A lysine on a surface loop sat in the middle of this site, with a helical patch to one side and an acidic stretch to the other. The target was the signal recognition particle 19 kDa protein of Methanosphaera stadtmanae, and the binder was an antibody Fv. All structures and binding effects here were model predictions, so experiments might disagree.

Target sequence: MKTIIWPTYINSEHSRGEGRKLSLEESVEEPKIREISQSLKKLKIQYVVEHNKSYPGSWWEKSGRVVVEQEDMTKLELLRAIAKNIKNSRNN

Starting Fv: VH: QVQLVQSGAEVKKPGASVKVSCKGSGYTFTSYYMHWVRQAPGQRLEWIGEIQTAKGETKYNQKFKGRVTLTVDISASTAYMELSSLRSEDTAVYYCARQRPLGALLIWGQGTLVTVSS VL: DVVMTQSPLSLPVTPGEPASISCRSSQSLVSSFGFDGLNWYLQKPGQSPQLLIYGASNRASGVPDRFSGSGSGTDFTLKISRVEAEDVGVYYCMQSASDDYTFGQGTKVEIK

Co-folded model of the target and the binder:
Amino acid sequence: MKTIIWPTYINSEHSRGEGRKLSLEESVEEPKIREISQSLKKLKIQYVVEHNKSYPGSWWEKSGRVVVEQEDMTKLELLRAIAKNIKNSRNN
Amino acid sequence: QVQLVQSGAEVKKPGASVKVSCKGSGYTFTSYYMHWVRQAPGQRLEWIGEIQTAKGETKYNQKFKGRVTLTVDISASTAYMELSSLRSEDTAVYYCARQRPLGALLIWGQGTLVTVSS
Amino acid sequence: DVVMTQSPLSLPVTPGEPASISCRSSQSLVSSFGFDGLNWYLQKPGQSPQLLIYGASNRASGVPDRFSGSGSGTDFTLKISRVEAEDVGVYYCMQSASDDYTFGQGTKVEIK
């Protein structure tokens, strides 16, 4: 199943209305596309980065997005794993 | 119906090479890493290596360095493991396995017995 | 090199009774994703291994709830709450926390 991952999904600086899917506690301040893709590489999940894409609710920002195809994790599980790895990577 | 089907049993002499195939079906072959694991008679499972099926990037168990090569044929949805300079200690059942995230090996092939004898 | 040590290596059991298998690693298996890279497999006689538990405590799809995993860091346990005849075989722990995956010695579970 194809899953699109937007940085806003895990961004603690964004409201749920702006696209955040995780709680503030679980989210990361201003996640970068490279941090998301590095997390997916570490999870050994094949991904495609699309750099020139904007989230519909934030058309003025080209945040990019990541497209994955996998069936072993739910979307929510995947987002939580990515956010956790970004936090841990920033603290080491 | 996700399946991994391996090639049949092989008998080889010391010094020869063997190439075992593993055909994946029921899923997008290039979306998942493939792993190889072997089990000598009466011994524990032993990880051989992994291949990233989309780009062909590999990692190998240091024990096998220089003797093992993992490859894929994307058009045939098939992974291959080639082991060279065979020794009697290489007699084992060889498995391919598709991982889930973080390396847990969820889907396994049926195994291929490779016998190395003079 | 992460060394995985299981105990016991042989576990005769009576059907209906609990069983417990220990797995210890020489290094911490904590991942940056918040769960441990520790997995449990059952290899029934004449079969390929099958995944039971991943991430120390998560049951794989289709695995009966009598199987549970626990532990963290370096010490892990697989429990079977009530052993059934179909549970015989060799149980392996495997670490997937490093680039070089390693298995424990195996625990042979058999009906006595």
């Amino acid at each position: 199943m194809k899953t699109i991952i937007w940085p806003t999904y895990i961004n603690s600086e964004h409201s749920r209305g702006e696209g955040r899917k995780l709680s503030l506690e679980e989210s990361v301040e201003e996640p970068k596309i490279r941090e998301i893709s590095q997390s997916l590489k570490k999870l050994k999940i094949q991904y495609v980065v699309e750099h020139n894409k904007s989230y519909p609710g934030s058309w003025w920002e080209k945040s990019g997005r990541v497209v994955v195809e996998q069936e072993d994790m739910t979307k929510l599980e995947l987002l939580r794993a990515i956010a956790k790895n970004i936090k841990n990577s920033r603290n080491n | 119906q996700v399946q991994l089907v391996q090639s049949g049993a092989e008998v080889k002499k010391p010094g020869a090479s063997v190439k075992v195939s593993c055909k994946g079906s029921g899923y997008t072959f290039t979306s998942y890493y493939m792993h190889w694991v072997r089990q000598a008679p009466g011994q524990r499972l032993e990880w051989i290596g992994e291949i990233q099926t989309a780009k062909g990037e590999t990692k190998y168990n240091q024990k096998f360095k220089g003797r093992v090569t993992l490859t894929v044929d994307i058009s045939a949805s098939t992974a291959y493991m080639e082991l060279s300079s065979l020794r009697s200690e290489d007699t084992a059942v060889y498995y391919c396995a598709r991982q889930r995230p973080l390396g847990a090996l969820l889907i396994w092939g049926q195994g291929t017995l490779v016998t190395v004898s003079s | 090199d992460v060394v995985m040590t299981q105990s016991p290596l042989s576990l005769p059991v009576t059907p209906g009774e609990p069983a417990s298998i220990s797995c210890r690693s020489s290094q911490s298996l904590v991942s940056s994703f918040g769960f441990d890279g520790l997995n449990w497999y059952l290899q029934k006689p004449g079969q390929s291994p099958q995944l039971l538990i991943y991430g120390a405590s998560n049951r794989a799809s289709g695995v009966p709830d009598r199987f549970s995993g626990s532990g963290s860091g370096t010490d892990f346990t697989l429990k079977i709450s009530r052993v059934e005849a179909e549970d015989v075989g060799v149980y392996y722990c495997m670490q997937s926390a490093s680039d070089d995956y390693t298995f424990g010695q195996g625990t042979k579970v058999e009906i006595k």

Numbering is sequential along each chain. HC and LC mark the antibody's heavy and light chains, and residues without either label belong to the target.

At the start, HC Tyr33, HC Glu50 and HC Gln99 surrounded that lysine, Lys44. CDR-L1 covered the helical patch, while CDR-H1 and CDR-H3 met the stretch from Glu69 to Asp72.

## Variant 1

When LC p.Ser32Thr was introduced, the predicted complex was about as tight as before. Threonine preserved this CDR-L1 position's hydroxyl and its hydrogen bonds to Lys42 and Asn85, which apparently mattered more than the packing and backbone bond it lost at Asn85.

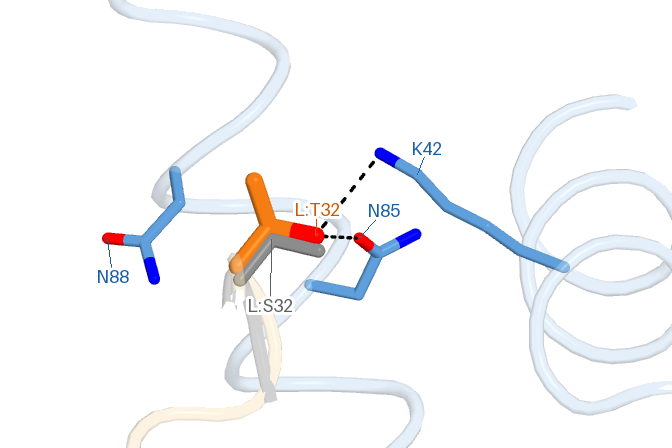
LC p.Ser32Thr, old side chain gray and new orange, with target Lys42, Asn85 and Asn88 in blue. Here and below, any dashes link polar atoms that lie close in one sampled model; the text counts only contacts that most of the models share.

## Variant 2

Per the model, LC p.Ser32Thr/p.Phe33Leu probably impaired recognition of the target. LC Phe33 had rested against Lys42, Leu43, Ala81 and Asn85, and leucine no longer reached Ala81. Since the threonine alone was neutral, losing the ring was the likely cost.

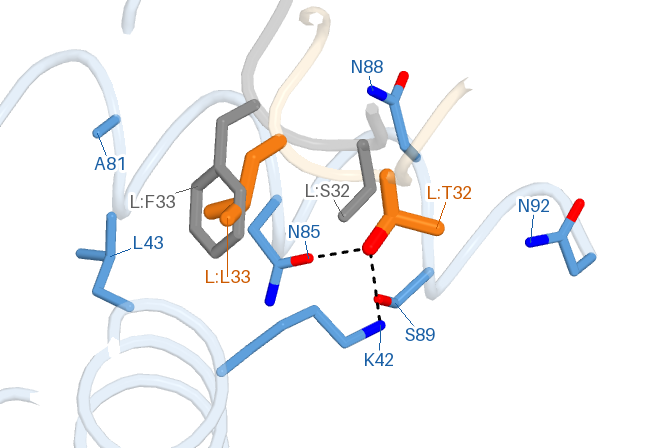
LC p.Ser32Thr/p.Phe33Leu beside target Lys42, Leu43, Ala81 and Asn85.

## Variant 3

Against the target, the HC p.Tyr33Phe/HC p.Gln52Asn/LC p.Ser32Thr form was predicted to match the current lead. Each conservative swap kept its job: HC Phe33 lay against Lys44, HC Asn52 hydrogen-bonded to Gln46, and LC Thr32 retained the serine's contacts.

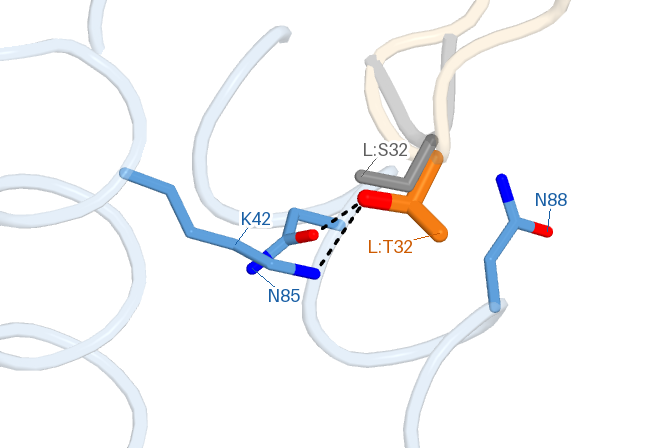
LC p.Ser32Thr with target Lys42, Asn85 and Asn88.

## Variant 4

With HC p.Ser31Gln/p.Tyr32Trp introduced, the modelled complex was weaker. In CDR-H1, glutamine bonded to Glu69, which serine had only grazed, but HC Thr28 let go of it. Tryptophan added packing against Asp72 but lost tyrosine's hydrogen bond to the Glu71 backbone. Either mutation could have been responsible.

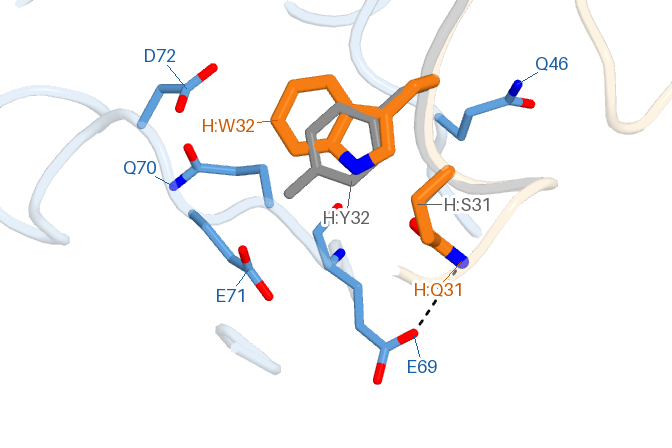
HC p.Ser31Gln/p.Tyr32Trp near target Glu69, Gln70, Glu71 and Asp72.

## Variant 5

The model suggested that HC p.Ser31Glu/HC p.Tyr33Trp/LC p.Ser32Thr probably hurt recognition. The new glutamate put a negative charge beside Glu69, while HC Thr28 lost Glu69 and HC Tyr32 lost its bond to Glu71. Repulsion was a plausible cause, though the bulkier tryptophan, still against Lys44, could not be excluded.

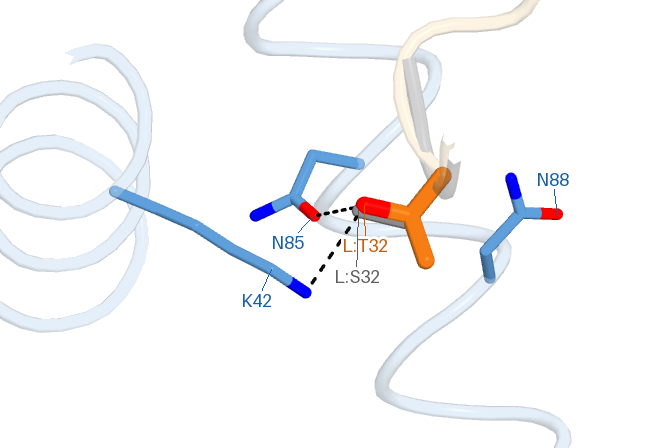
LC p.Ser32Thr facing target Lys42, Asn85 and Asn88.

## Variant 6

The HC p.Arg100His/LC p.Gly34Asp form performed on a par with the current lead in the prediction. In CDR-H3, histidine stayed against Asp72 without arginine's bond to its backbone. The CDR-L1 aspartate added a hydrogen bond to Asn88, perhaps offsetting that loss.

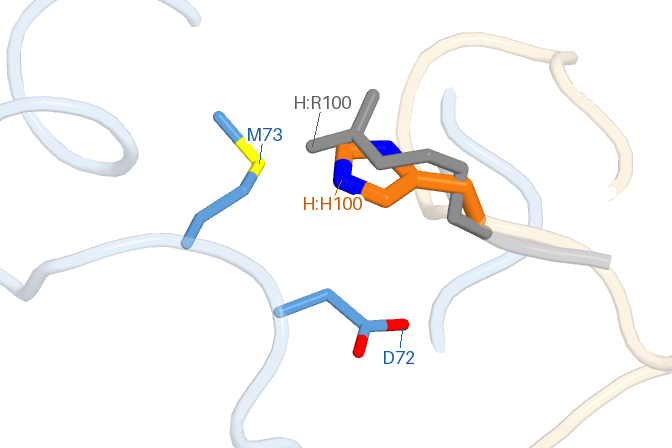
HC p.Arg100His beside target Asp72 and Met73.

## Variant 7

When HC p.Ala54Gly/LC p.Ser32Lys/LC p.Tyr101Pro went in, the computed complex was weaker. Lysine replaced the serine's bonds to Lys42 and Asn85 with a positive charge near Lys42, a likely penalty. Glycine also traded packing on Gln46 for a backbone bond, and proline removed a glancing CDR-L3 contact with Lys44, so the blame could have been shared.

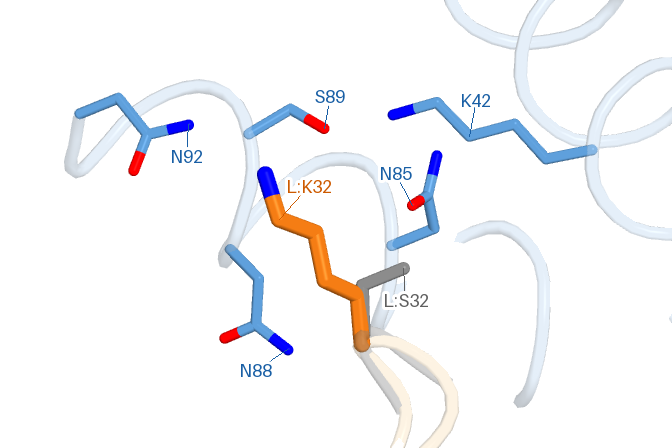
LC p.Ser32Lys near target Lys42, Asn85 and Asn88.

## Variant 8

Per the model, HC p.Thr28Asn/p.Arg98Lys probably left recognition intact. Asparagine took over threonine's hydrogen bond to Glu69, and lysine maintained the salt bridge to Asp72. These acidic residues seemed to accept a different donor and a different cation.

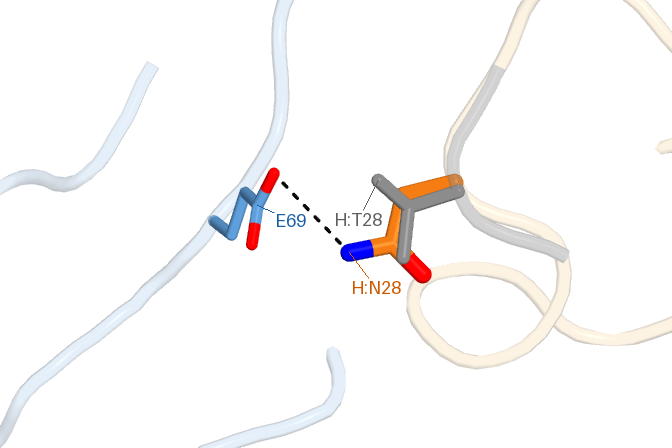
HC p.Thr28Asn next to target Glu69.

## Variant 9

Against the target, the HC p.Tyr32Arg/LC p.Ser32Asp form was predicted to do worse than the current lead. Arginine formed a salt bridge with Asp72, and aspartate another with Lys42. However, the original hydrogen bonds to Glu71 and Asn85 disappeared. Charged groups are costly to strip of water, and these pairs may not have repaid that cost.

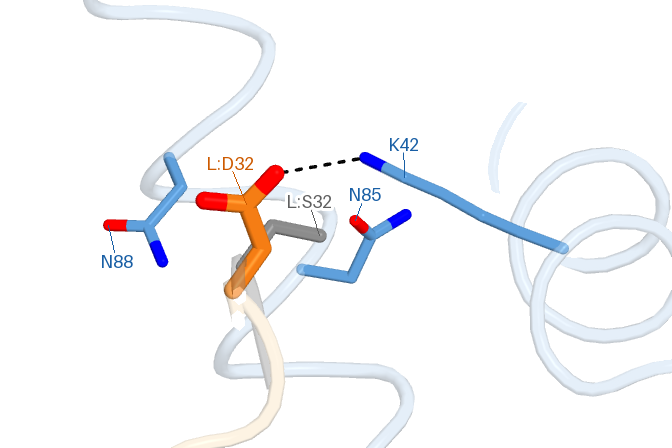
LC p.Ser32Asp with target Lys42, Asn85 and Asn88.

## Variant 10

With HC p.Tyr33Phe introduced alone, predicted binding was essentially unchanged. The CDR-H1 ring still lay against Lys44, suggesting that the tyrosine hydroxyl was dispensable.

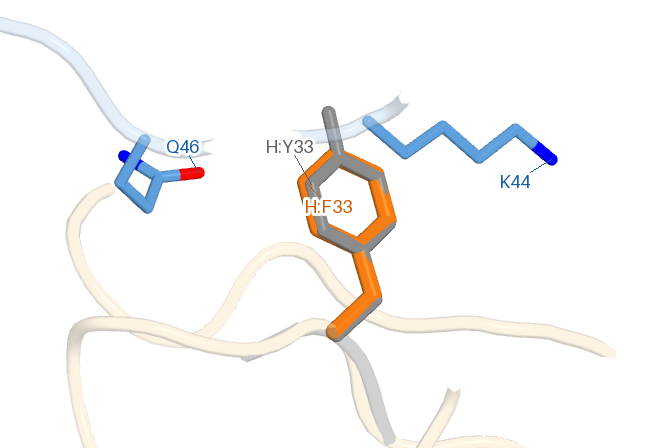
HC p.Tyr33Phe beside target Lys44 and Gln46.

## Variant 11

According to the model, HC p.Pro101Leu/LC p.Ser32Thr/LC p.Phe33Thr probably impaired recognition. The CDR-H3 proline had touched Ile45, Asp72 and Met73, whereas leucine reached only Met73. LC Thr33 lost the ring's contacts with Lys42 and Ala81. Thinner packing at either spot could explain the result.

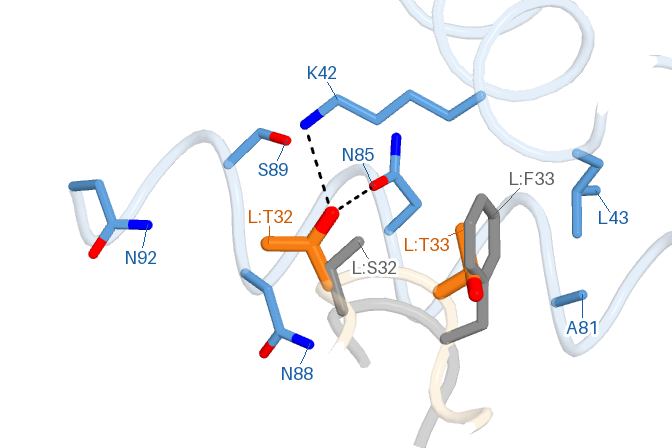
LC p.Ser32Thr/p.Phe33Thr near target Lys42, Leu43, Ala81 and Asn85.

## Variant 12

The HC p.Thr30Leu/p.Glu50Trp/p.Gln52His form was computed to perform slightly worse than the current lead. In CDR-H2, tryptophan still touched Lys44 but could not replace glutamate's salt bridge. Histidine kept the hydrogen bond to Gln46, and the leucine's backbone added another, possibly softening the loss.

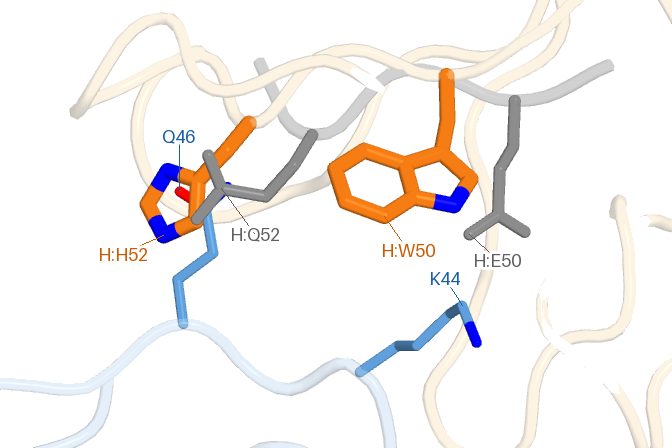
HC p.Glu50Trp/p.Gln52His with target Lys44 and Gln46.

## Variant 13

When HC p.Thr30Leu/p.Gln99Glu was introduced, the modelled complex was about equally tight. Leucine, like threonine, only brushed Gln46. Glutamate added a salt bridge to Lys44, but with HC Glu50 already paired to that charge, another acid may have had little to offer.

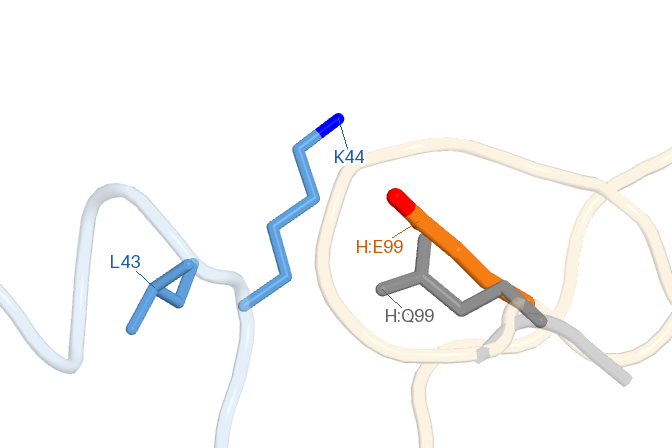
HC p.Gln99Glu beside target Leu43 and Lys44.

## Variant 14

Per the model, HC p.Gln52Asn alone probably preserved recognition. The shorter CDR-H2 amide still hydrogen-bonded to Gln46, so it replaced an existing interaction with a similar one.

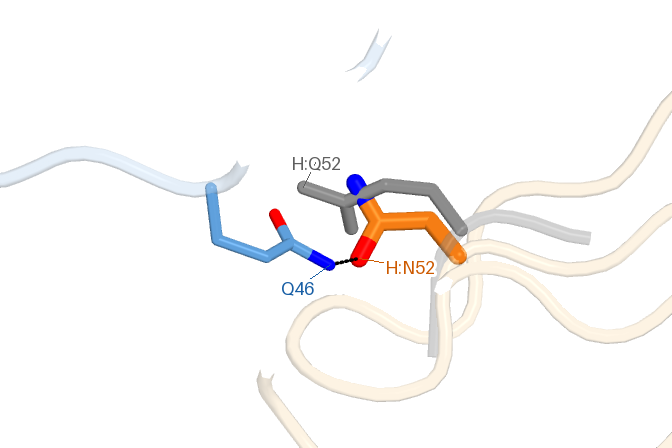
HC p.Gln52Asn next to target Gln46.

## Variant 15

Against the target, the HC p.Gln99Trp/LC p.Phe33Trp form was predicted to fall behind the current lead. Both tryptophans kept their predecessors' packing partners, and HC Trp99 added a bond to the Leu43 backbone. LC Ser32 lost its backbone bond to Asn85, perhaps through crowding, but the contacts offered no clear explanation.

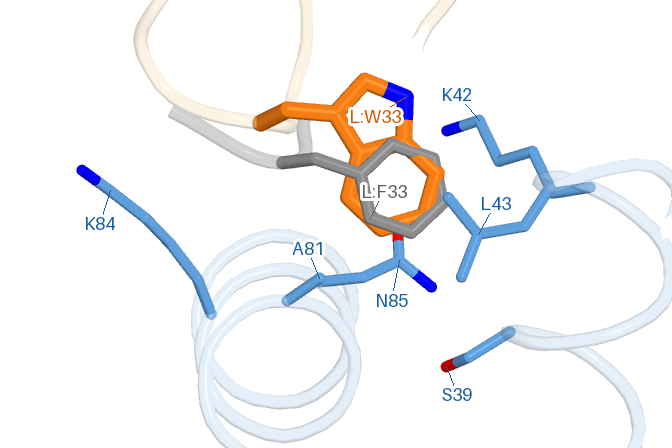
LC p.Phe33Trp among target Lys42, Leu43, Ala81 and Asn85.

## Variant 16

When HC p.Tyr33Phe/p.Gln99Phe was introduced, the predicted complex was tighter, and this variant became the current lead. Both rings lay against Lys44, as the old side chains had, so no new contact explained the gain. HC p.Tyr33Phe alone had been neutral, which pointed to HC Phe99 or the pairing. A phenyl ring may have suited lysine's hydrocarbon stem better than an amide did, without tryptophan's bulk.

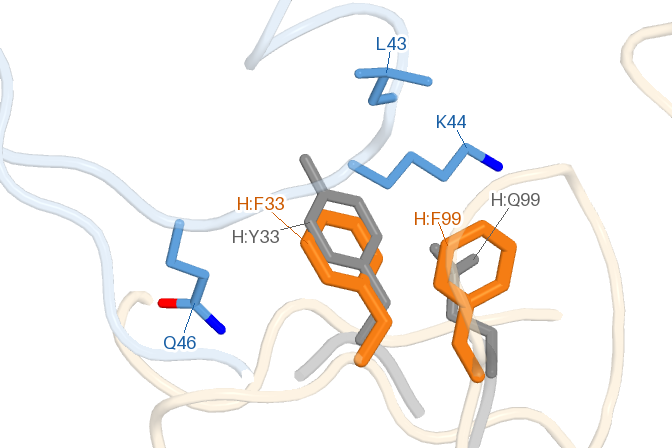
HC p.Tyr33Phe/p.Gln99Phe with target Leu43, Lys44 and Gln46.

## Variant 17

Per the model, adding HC p.Gln52Asn to the new lead probably enhanced recognition slightly, and it was carried forward. In this background HC Gln52 scarcely reached Gln46, and asparagine restored the hydrogen bond. That likely explained why the same mutation had been neutral earlier, when there was no bond to repair.

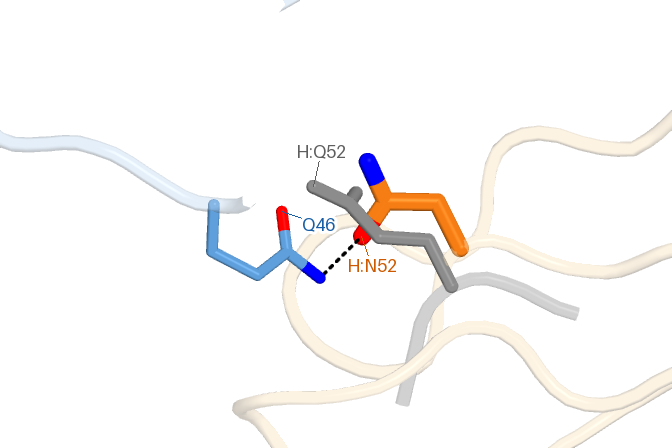
HC p.Gln52Asn facing target Gln46.

## Variant 18

Against the target, the HC p.Ser31Leu/LC p.Ser32Thr/LC p.Gly37Leu form was predicted to outperform the current lead, and all three mutations were kept. HC Leu31 packed against Glu69, which serine had hardly touched, although HC Thr28 lost its bond there. LC Thr32 retained the serine's hydrogen bonds and added packing against Asn88. LC Leu37, like the glycine, made no stable target contact, so any effect was presumably indirect. No single mutation could be credited.

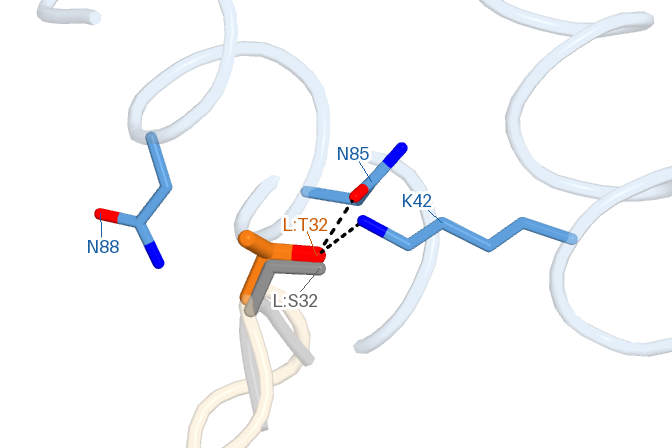
LC p.Ser32Thr alongside target Lys42, Asn85 and Asn88.

## What the predictions favored

Variant 18 was the best design overall, with a confidently modelled interface and far better predicted binding than the start. It carried HC p.Ser31Leu/p.Tyr33Phe/p.Gln52Asn/p.Gln99Phe and LC p.Ser32Thr/p.Gly37Leu.

Final Fv: VH: QVQLVQSGAEVKKPGASVKVSCKGSGYTFTLYFMHWVRQAPGQRLEWIGEINTAKGETKYNQKFKGRVTLTVDISASTAYMELSSLRSEDTAVYYCARFRPLGALLIWGQGTLVTVSS VL: DVVMTQSPLSLPVTPGEPASISCRSSQSLVSTFGFDLLNWYLQKPGQSPQLLIYGASNRASGVPDRFSGSGSGTDFTLKISRVEAEDVGVYYCMQSASDDYTFGQGTKVEIK

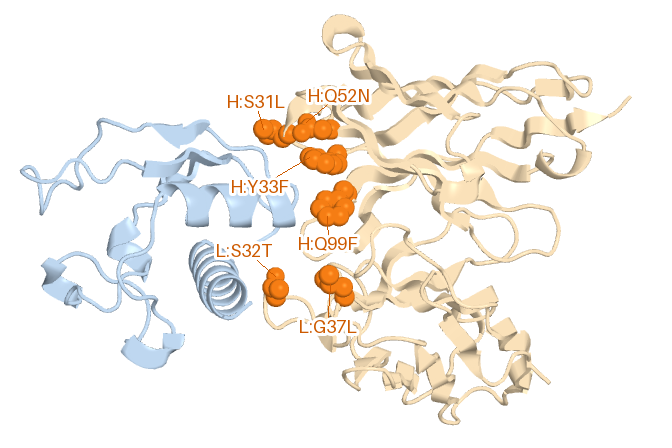
The final complex, with the target pale blue, the binder pale orange and the mutated side chains as orange spheres.

The predictions favored flanking Lys44 with phenyl rings at HC 33 and HC 99 while HC Glu50 paired with its charge. On the helical patch, they favored a small hydroxyl side chain at LC 32 for Lys42 and Asn85, and phenylalanine at LC 33 over Leu43 and Ala81. The best design also had a short amide at HC 52 for Gln46, proline at HC 101 against Ile45 and Met73, and leucine at HC 31 against Glu69.

The warnings were less certain, because they came from combined mutations. Predicted binding fell in variants that placed like charges beside Lys42 or Glu69, shrank LC Phe33, replaced HC Tyr32 or brought tryptophan into the interface. Extra salt bridges never accompanied a gain, so the model favored close packing and well-placed hydrogen bonds over added charge or sheer bulk.